# A nanobody against a bacterial phospholipase D-like protein

A glutamate in an acidic loop is the landmark of this site on a bacterial phospholipase D-like domain-containing protein. The starting nanobody surrounds it with framework and CDR3 side chains. All structures and outcomes here are computed, and none has been tested by experiment.

Target sequence: MEDLNKFQIDNDGNYNERFIDNSIESPTGTKVYFRDIENHLLAHIKQADAVFGAVAWLTSYSILDALAEKDNVSIIVQKEDFLRPDVGSRTDFKSTLRTKYNNLTCVLTRYSFGNILSSVSVLGDPSIEPVRCVGNHNRDKTPAFPRMHNKFLIFAKVEASLEEYGIEKVTPYAVWTGSFNLTKNATMSLENALYITEPAIVEAYFKEYGQIAAMSEELDWRSDWVAPEWRIGT

Starting nanobody: EVQLVESGGGLVQAGESLRLSCAASGSLSSYYDAGWYRQPPGKQREGVAAILTNGNTAYAESVKGRFAISKANAKNTVYLQMNSLRPEDTAVYYCKVVSDSVAYWGQGTQVTVSS

Here is the predicted structure of the unmutated complex.
């Protein structure tokens, strides 16, 4: 498969000129990326103390390896058939992805987030399971709908606190969003991503992450995935 | 279960130094945050210093430049180096460790600084 970002078009319409990189930073610090999107994301991950978010697909080994260097990762993914324990087969992809997810950590607890994660159960605590999932279960191997189809990450600073009831202070400072799935294929596709530092927008995404996390389910590779109401008749 | 034991407290003269130690017994993850807190006579307990898993630190303004928190993960031990001690540093000093969503506290060690 040809990388669409590497098409070259000359002034005569021949494929001899590279795409113009229209990426830009606004006066207020908002950035948009059209080219080299993964490398920009990797740089932002490197700078962060913690990375939170909701992304439909998280399968890029480069991104997962960068996240594994962080002390604090909490990401909610879309339920997909290749993540399902009940579909049965071991594959190299499933096994490798499970290993990459298991290398992720979070030292922060649901109490470290102020009120954002106060409704998250003890089993949904980021310190116990950094990657969790949401979405409907597809029993017939067709795509599961409706979906959690976000592609956003929140970058935060984590500072030591002298408060007796919390030793960490988590300060979200930026949001990453756009069309870019966190996949290898997205690096060869025409995508866009925004990096936004406006505090009101960052807080809105952080609250959204908290709501998604509260409805999330464990990524238990050995149990059946069910919608919350399907198994509980009592 | 993790138990914390503070040591290194005692009676010293103003201007001298002490090093407090907080040794963790039991099974403690290498991923933990730690802090030192103190309760001066007749006052509420207050934060002194904290250190996160990633090495980031915070200090109370009254102790900045004089106190240093550190940890030795291989020994599961947290230290507080206290230099240039003052009579107002007199307090019971408590160690706190947070690991695996659980906070652990030590029993406290007395530090008394005479003028």
């Amino acid at each position: 498969m040809e990388d669409l970002n590497k098409f070259q078009i000359d002034n005569d319409g021949n494929y001899n000129e590279r795409f113009i990189d229209n990426s830009i930073e606004s006066p207020t610090g908002t950035k948009v990326y059209f080219r080299d999107i993964e490398n920009h994301l990797l740089a932002h991950i490197k700078q962060a103390d913690a990375v939170f978010g909701a992304v439909a697909w998280l399968t890029s080994y480069s991104i997962l390896d960068a996240l594994a260097e962080k002390d604090n990762v909490s990401i909610i993914v879309q339920k997909e058939d290749f993540l399902r324990p009940d579909v049965g087969s071991r594959t190299d992809f499933k096994s490798t992805l499970r290993t990459k997810y298991n290398n992720l950590t979070c030292v922060l607890t649901r109490y470290s987030f102020g009120n954002i994660l106060s409704s998250v159960s003890v089993l949904g605590d980021p310190s116990i399971e950094p990657v969790r999932c949401v979405g409907n279960h597809n029993r017939d191997k067709t795509p599961a709908f409706p979906r959690m189809h976000n592609k956003f990450l929140i970058f935060a600073k984590v500072e030591a606190s002298l408060e007796e009831y919390g030793i960490e202070k988590v300060t979200p400072y930026a949001v990453w969003t756009g069309s870019f799935n966190l996949t290898k294929n997205a690096t060869m596709s025409l995508e866009n991503a925004l990096y936004i530092t406006e505090p009101a927008i960052v807080e809105a995404y952080f609250k959204e992450y908290g709501q998604i996390a509260a409805m999330s389910e464990e990524l238990d590779w050995r149990s059946d995935w069910v919608a919350p109401e399907w198994r509980i008749g009592t | 279960e993790v138990q914390l034991v503070e040591s290194g407290g005692g009676l010293v003269q103003a201007g001298e130094s002490l090093r407090l130690s907080c040794a963790a017994s039991g099974s403690l993850s290498s991923y933990y945050d730690a802090g030192w807190y103190r309760q001066p006579p007749g006052k509420q307990r207050e934060g002194v210093a904290a250190i996160l898993t990633n090495g980031n630190t915070a200090y109370a303004e009254s102790v900045k430049g004089r106190f240093a928190i550190s940890k030795a993960n291989a020994k599961n031990t947290v230290y507080l180096q206290m230099n240039s001690l003052r009579p107002e540093d007199t307090a019971v000093y408590y160690c706190k460790v947070v690991s695996d969503s659980v906070a652990y506290w030590g029993q406290g060690t007395q530090v008394t600084v005479s003028s």

Numbering runs sequentially along each chain and follows no antibody scheme. That glutamate is the target's E164. The binder's R45 forms a salt bridge with it, Y37 and W105 lie against it, and K96 hydrogen-bonds to its backbone. Nearby, the binder's D33, A50 and V98 gather around target I167, while binder L52 covers target V158 to A160 and E168. Each mutant is compared with its parent, the best design up to that point.

## The three CDRs around the site

N56F changes a CDR2 asparagine that hydrogen-bonds to the backbone of target V158. Predicted binding is worse than the parent's. The mutant has no reliable pose, so its contacts cannot be read. Phenylalanine cannot make that hydrogen bond, which may account for the loss.

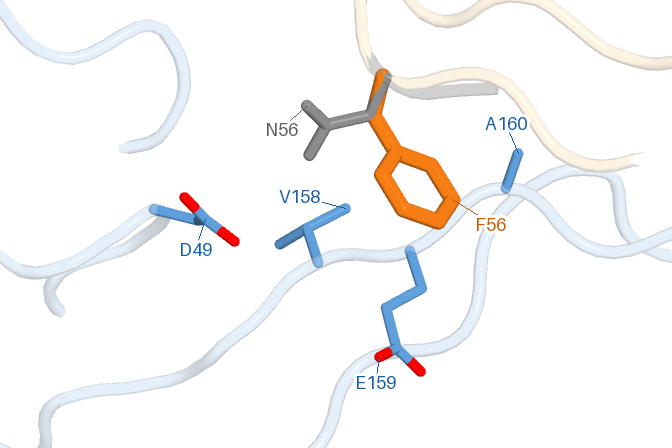
N56F overlaid on the parent's pose near target D49 and V158 to A160, with the old side chain gray, the new one orange and target residues blue. Throughout, dashed lines are the polar contacts of just the one model drawn; the discussion ignores those that don't recur across predictions.

S99T changes a CDR3 serine with no consistent target contact. Predicted binding moves upward, and this mutant becomes the parent. The threonine has no consistent contact either, so the interface does not explain the gain. Its branched side chain might help shape the loop.

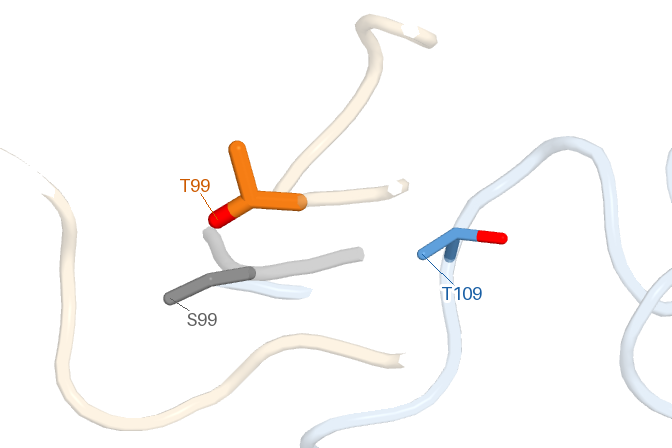
S99T near target T109.

Y31R replaces a CDR1 tyrosine that rests on target V107. Modelled binding is greatly enhanced, and R31 is carried forward. The pose shifts, and the arginine forms a salt bridge with target D71 and hydrogen bonds to target T105 and the backbone of A68 and E69. Binder Y37 moves from target E164 to I167, and binder R45 loses its salt bridge. A long, positive hydrogen-bond donor probably suits this edge, with its carboxylate and backbone oxygens, better than a ring does.

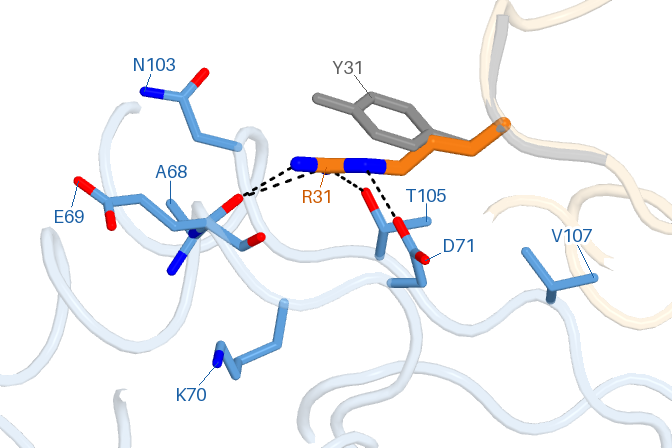
Y31R, with the old binder laid onto the new pose, near target A68, E69, D71, T105 and V107.

G35R changes a CDR1 glycine that just grazes target I167. The predicted effect on affinity is severely detrimental. No trustworthy pose emerges. The likely problem is space, since a long, charged side chain is added beside a hydrophobic residue that the binder already surrounds.

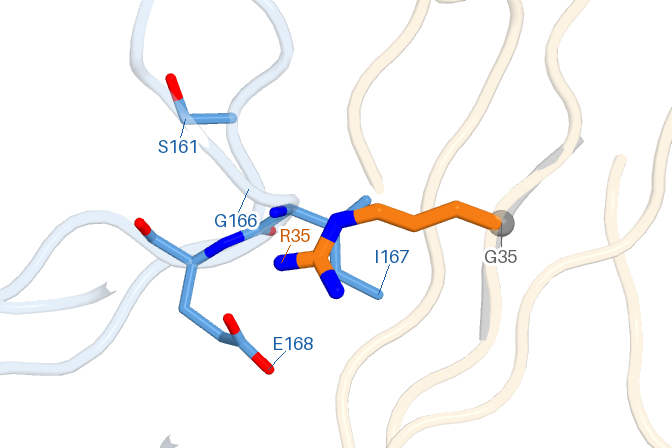
G35R overlaid on the parent's pose near target S161 and G166 to E168.

## CDR3 and its neighbours

D100G removes a CDR3 aspartate that only brushes target C106, V107 and S127. Binding is predicted to be much weaker. The glycine also makes only glancing contact, while binder R31 stops packing on target D71 and binder D33 leaves target V107. The aspartate may hold CDR3 in a shape that supports these contacts, and glycine would loosen it.

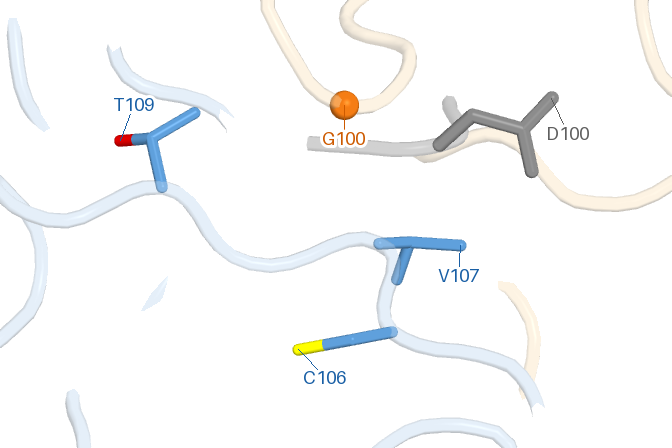
D100G near target C106, V107 and T109.

A103D changes a CDR3 alanine in slight contact with target T109. The modelled complex appears about as stable as the parent's, and the parent is kept. In a shifted pose, the aspartate packs against target Y111 and hydrogen-bonds to it, but binder R31 loses its salt bridge with target D71. The gains and losses seem to cancel.

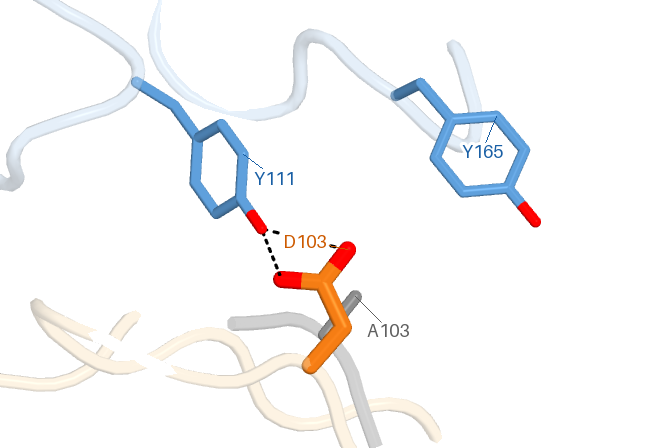
A103D, with the old binder laid onto the new pose, near target Y111 and Y165.

D100S returns to the aspartate at the fringe of target C106, V107 and S127. Predicted binding falls below the parent's. The serine stays on that fringe, and again binder R31 loses its packing on target D71 and binder D33 leaves target V107. Serine costs less than glycine, consistent with a small polar side chain supplying part of the aspartate's support to the loop.

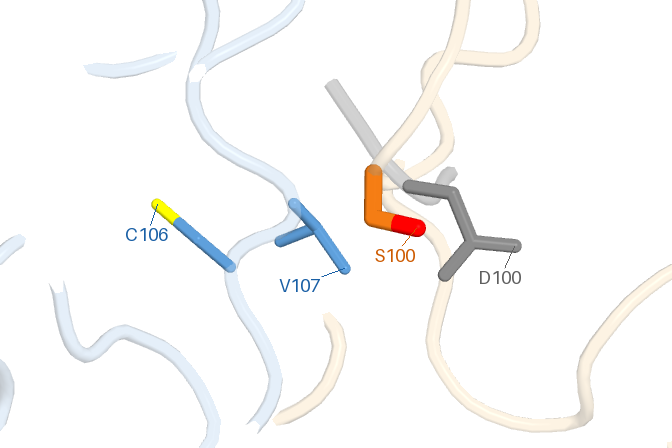
D100S near target C106 and V107.

R31M/T53R/Y59Q/S101R alters all three CDRs. In the parent, binder R31 and T53 both contact target D71, and Y59 skims target L162. Binder S101 hydrogen-bonds to the backbone of target C106, V107, L108 and I128. Predicted binding heads steeply downward. M31 finds no lasting contact, R53 lies on target V107, and Q59 remains peripheral. R101 contacts target T109, S127 and I128 but loses the serine's backbone bonds. Dismantling the polar networks at both 31 and 101 is a plausible cause, though the substitutions cannot be judged separately.

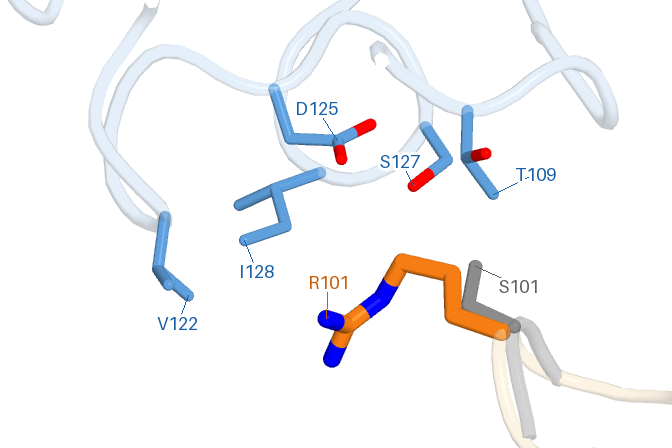
S101R, with the old binder laid onto the new pose, near target T109, S127 and I128.

## Side chains facing the acidic loop and the V107 segment

A50H enlarges a CDR2 alanine that sits against target I167. Modelled binding is sharply diminished. The histidine packs on target L162 and I167 and hydrogen-bonds to the backbone of S161. However, binder Y37 loses target I167, and binder S101 loses its backbone bond to target V107. The ring probably takes up room that the rest of the interface needs, outweighing its own added contacts.

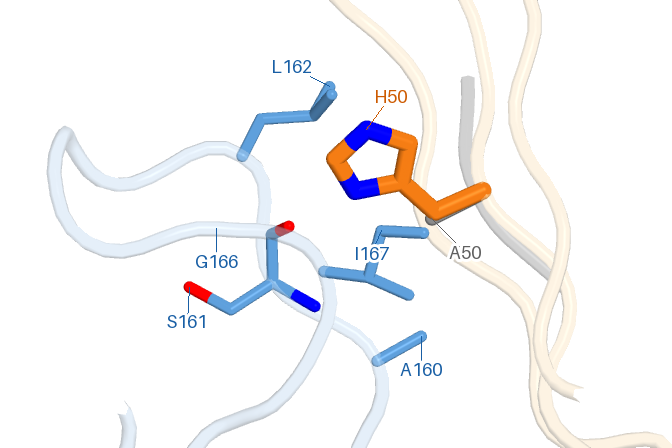
A50H near target S161, L162 and I167.

Y32F/Y59A/K96G/S101T combines the serine that bonds to the target's C106 to L108 backbone with residues at the margins. Binder Y32 lightly touches target V107, Y59 touches L162, and K96 touches G166 and I167. The expected effect on affinity is strongly detrimental. F32 and A59 stay marginal, G96 has no regular contact, and T101 is left with a bond from its backbone to target S127. Loss of the serine's network may matter, but the other substitutions could contribute.

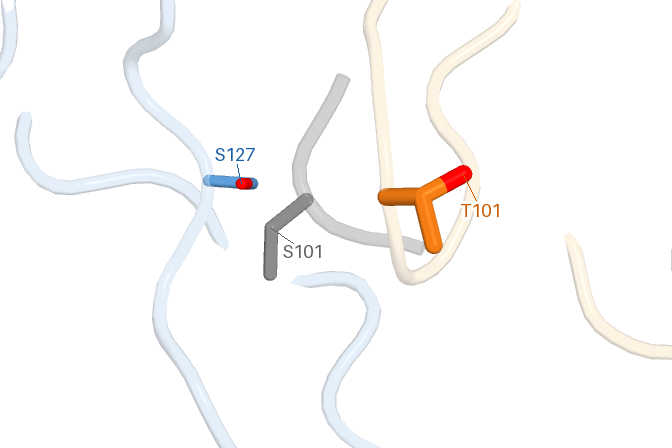
S101T, with the old binder laid onto the new pose, near target S127.

S101E tests that serine alone, with its backbone bonds and its packing on target S127 and I128. Computed binding is far weaker. The glutamate merely grazes target S127, and the hydrogen-bond network is gone. In this parent's pose, a small hydroxyl side chain seems to fit against the target backbone where a longer acid cannot. The arginine and threonine mutants lose the same network.

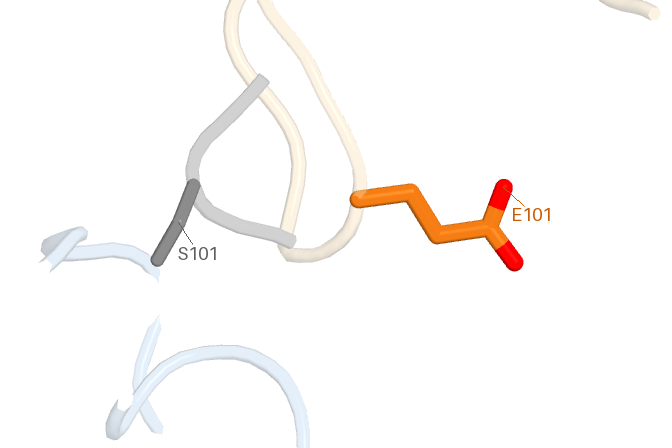
S101E, with the old binder laid onto the new pose and no target residue close enough to draw.

Y32W enlarges the CDR1 tyrosine at the edge of target V107. The modelled complex appears less stable than the parent's. The tryptophan gains no steady contact, while binder Y37, N56 and S101 lose contacts with target I167, A160 and C106, respectively. The effect looks indirect, perhaps through the larger ring disturbing the binder's loops.

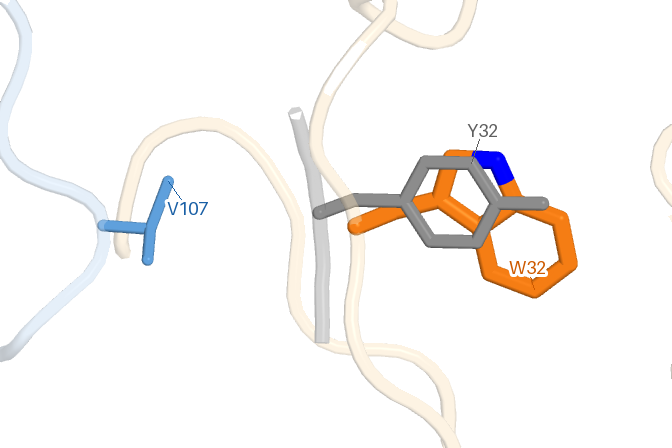
Y32W near target V107.

A58G removes a CDR2 methyl group that lies against target A160 and S161. Predicted binding is much worse than the parent's. The glycine hardly reaches target A160 and L162, and binder N56 loses its bond to the backbone of target A160. The methyl probably fills a small space while keeping this stretch of the binder firmer than glycine can.

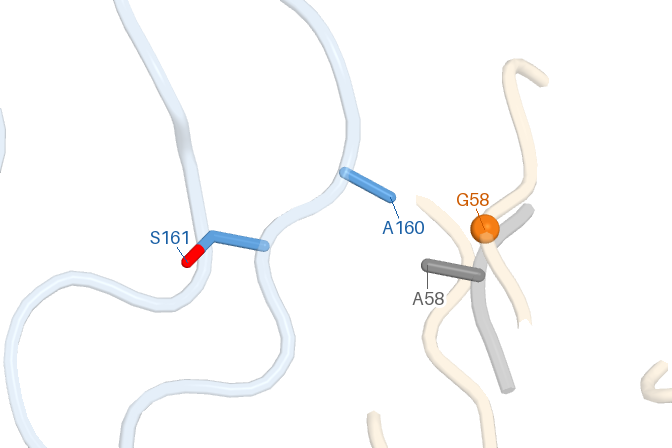
A58G near target A160 and S161.

## CDR2 and the target's T109 to Y111 stretch

T53N/N54S/N56K/A103D changes a run of CDR2 along with CDR3. In the parent, binder T53 packs on target D71, and N54 skirts target D49, D71 and V158. Binder N56 contacts target E159 and the backbone of A160, and A103 grazes target T109. The predicted direction of binding is upward, making this mutant the parent.

The pose shifts again. K56 forms a salt bridge with target D49 and hydrogen-bonds to the backbone of V158, neither of which phenylalanine could do. N53 bonds to the backbone of target V107, S54 stays peripheral, and D103 pairs with target R110. Binder R31 leaves target D71 for the backbone of C106 and L108, and binder D33 bonds to target T109. Matching charges on both sides of the site may explain the gain. No single substitution can take the credit, and A103D alone was neutral.

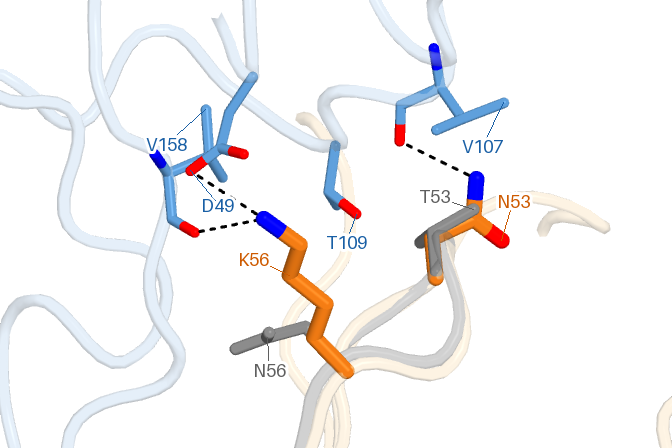
N56K and T53N, with the old binder laid onto the new pose, near target D49, V107, T109 and V158.

V102G changes a CDR3 valine whose backbone hydrogen-bonds to target R110. Modelled binding is diminished. The glycine loses that bond and only brushes target S127. Binder D33 leaves target T109, and binder R31 returns to target D71. Since glycine has the same backbone groups, the valine side chain probably helps by holding them in position.

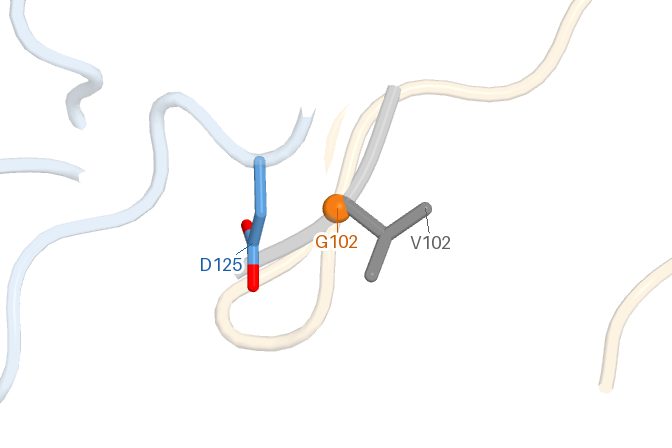
V102G, with the old binder laid onto the new pose, near target D125.

D33K/A34M/V98D/S101W alters CDR1 and CDR3. Binder D33 bonds to target T109 but sits close to the like charge of target E168. Binder V98 packs on target I167, A34 grazes it, and S101 now only skims target R110. The predicted effect on affinity is detrimental, so the parent stands.

K33 forms a salt bridge with target E168, D98 contacts target Y111 and I167, W101 packs on target V122, and M34 remains marginal. Meanwhile, binder T99 and D103 lose their bonds to target R110, and binder N53 loses target V107. Relieving the charge repulsion apparently does not make up for these losses, although the individual effects are unresolved.

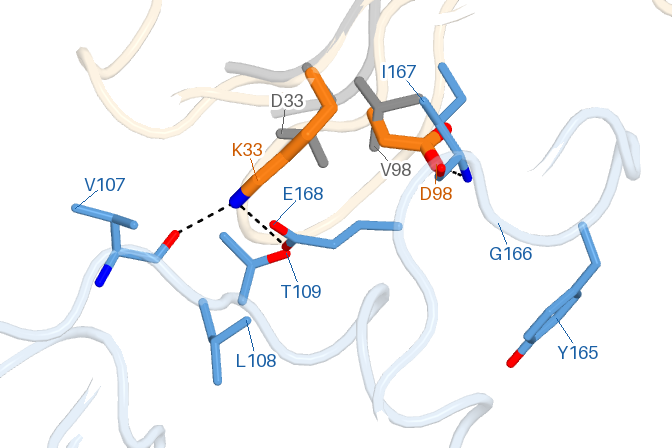
D33K and V98D near target V107, T109, Y165, I167 and E168.

## The assembled interface

The best design carries Y31R/T53N/N54S/N56K/S99T/A103D. It is predicted to bind far better than the starting nanobody, and its interface is modelled with confidence.

Final nanobody: EVQLVESGGGLVQAGESLRLSCAASGSLSSRYDAGWYRQPPGKQREGVAAILNSGKTAYAESVKGRFAISKANAKNTVYLQMNSLRPEDTAVYYCKVVTDSVDYWGQGTQVTVSS

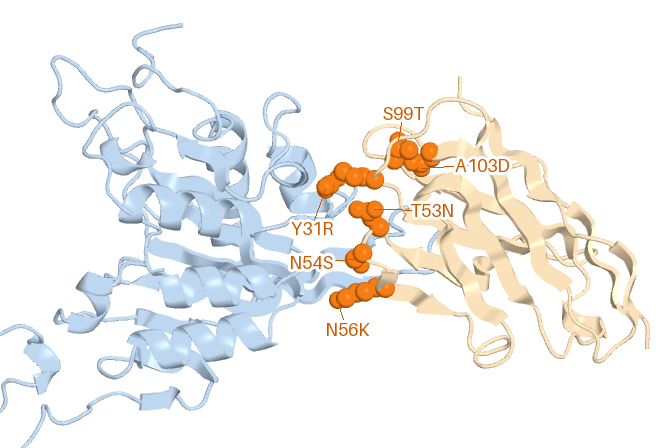
The whole final complex, with the target pale blue, the binder pale orange and the side chains that differ from the start shown as orange spheres.

The predictions favor a binder that spans the target's acidic loop and its C106 to R110 segment. Along the acidic loop, binder Y37, R45, K96 and W105 hold target E164. That arrangement also appears in part in poorer mutants, so it is not sufficient alone. Binder L52 and V98 give hydrophobic cover to target I167. Nearby, the models prefer glycine to arginine at binder position 35, and alanine at 50 and 58.

Along the other segment, the predictions favor polar contacts. Arginine at binder position 31 gives the largest isolated gain and can reach backbone oxygens in either parent's pose. Binder N53 bonds to the backbone of target V107, and the binder's backbone at T99, D100 and V102 engages target R110. Binder K56 facing target D49 and binder D103 facing target R110 are favored as part of a combination.

The predictions argue against bulk at binder positions 35 and 50, tryptophan at 32, phenylalanine at 56, and glycine at 58, 100 or 102. Aspartate is preferred to serine at 100, and no mutant replacing S101 matches its parent. A new hydrogen bond or salt bridge is best judged together with the contacts it displaces elsewhere.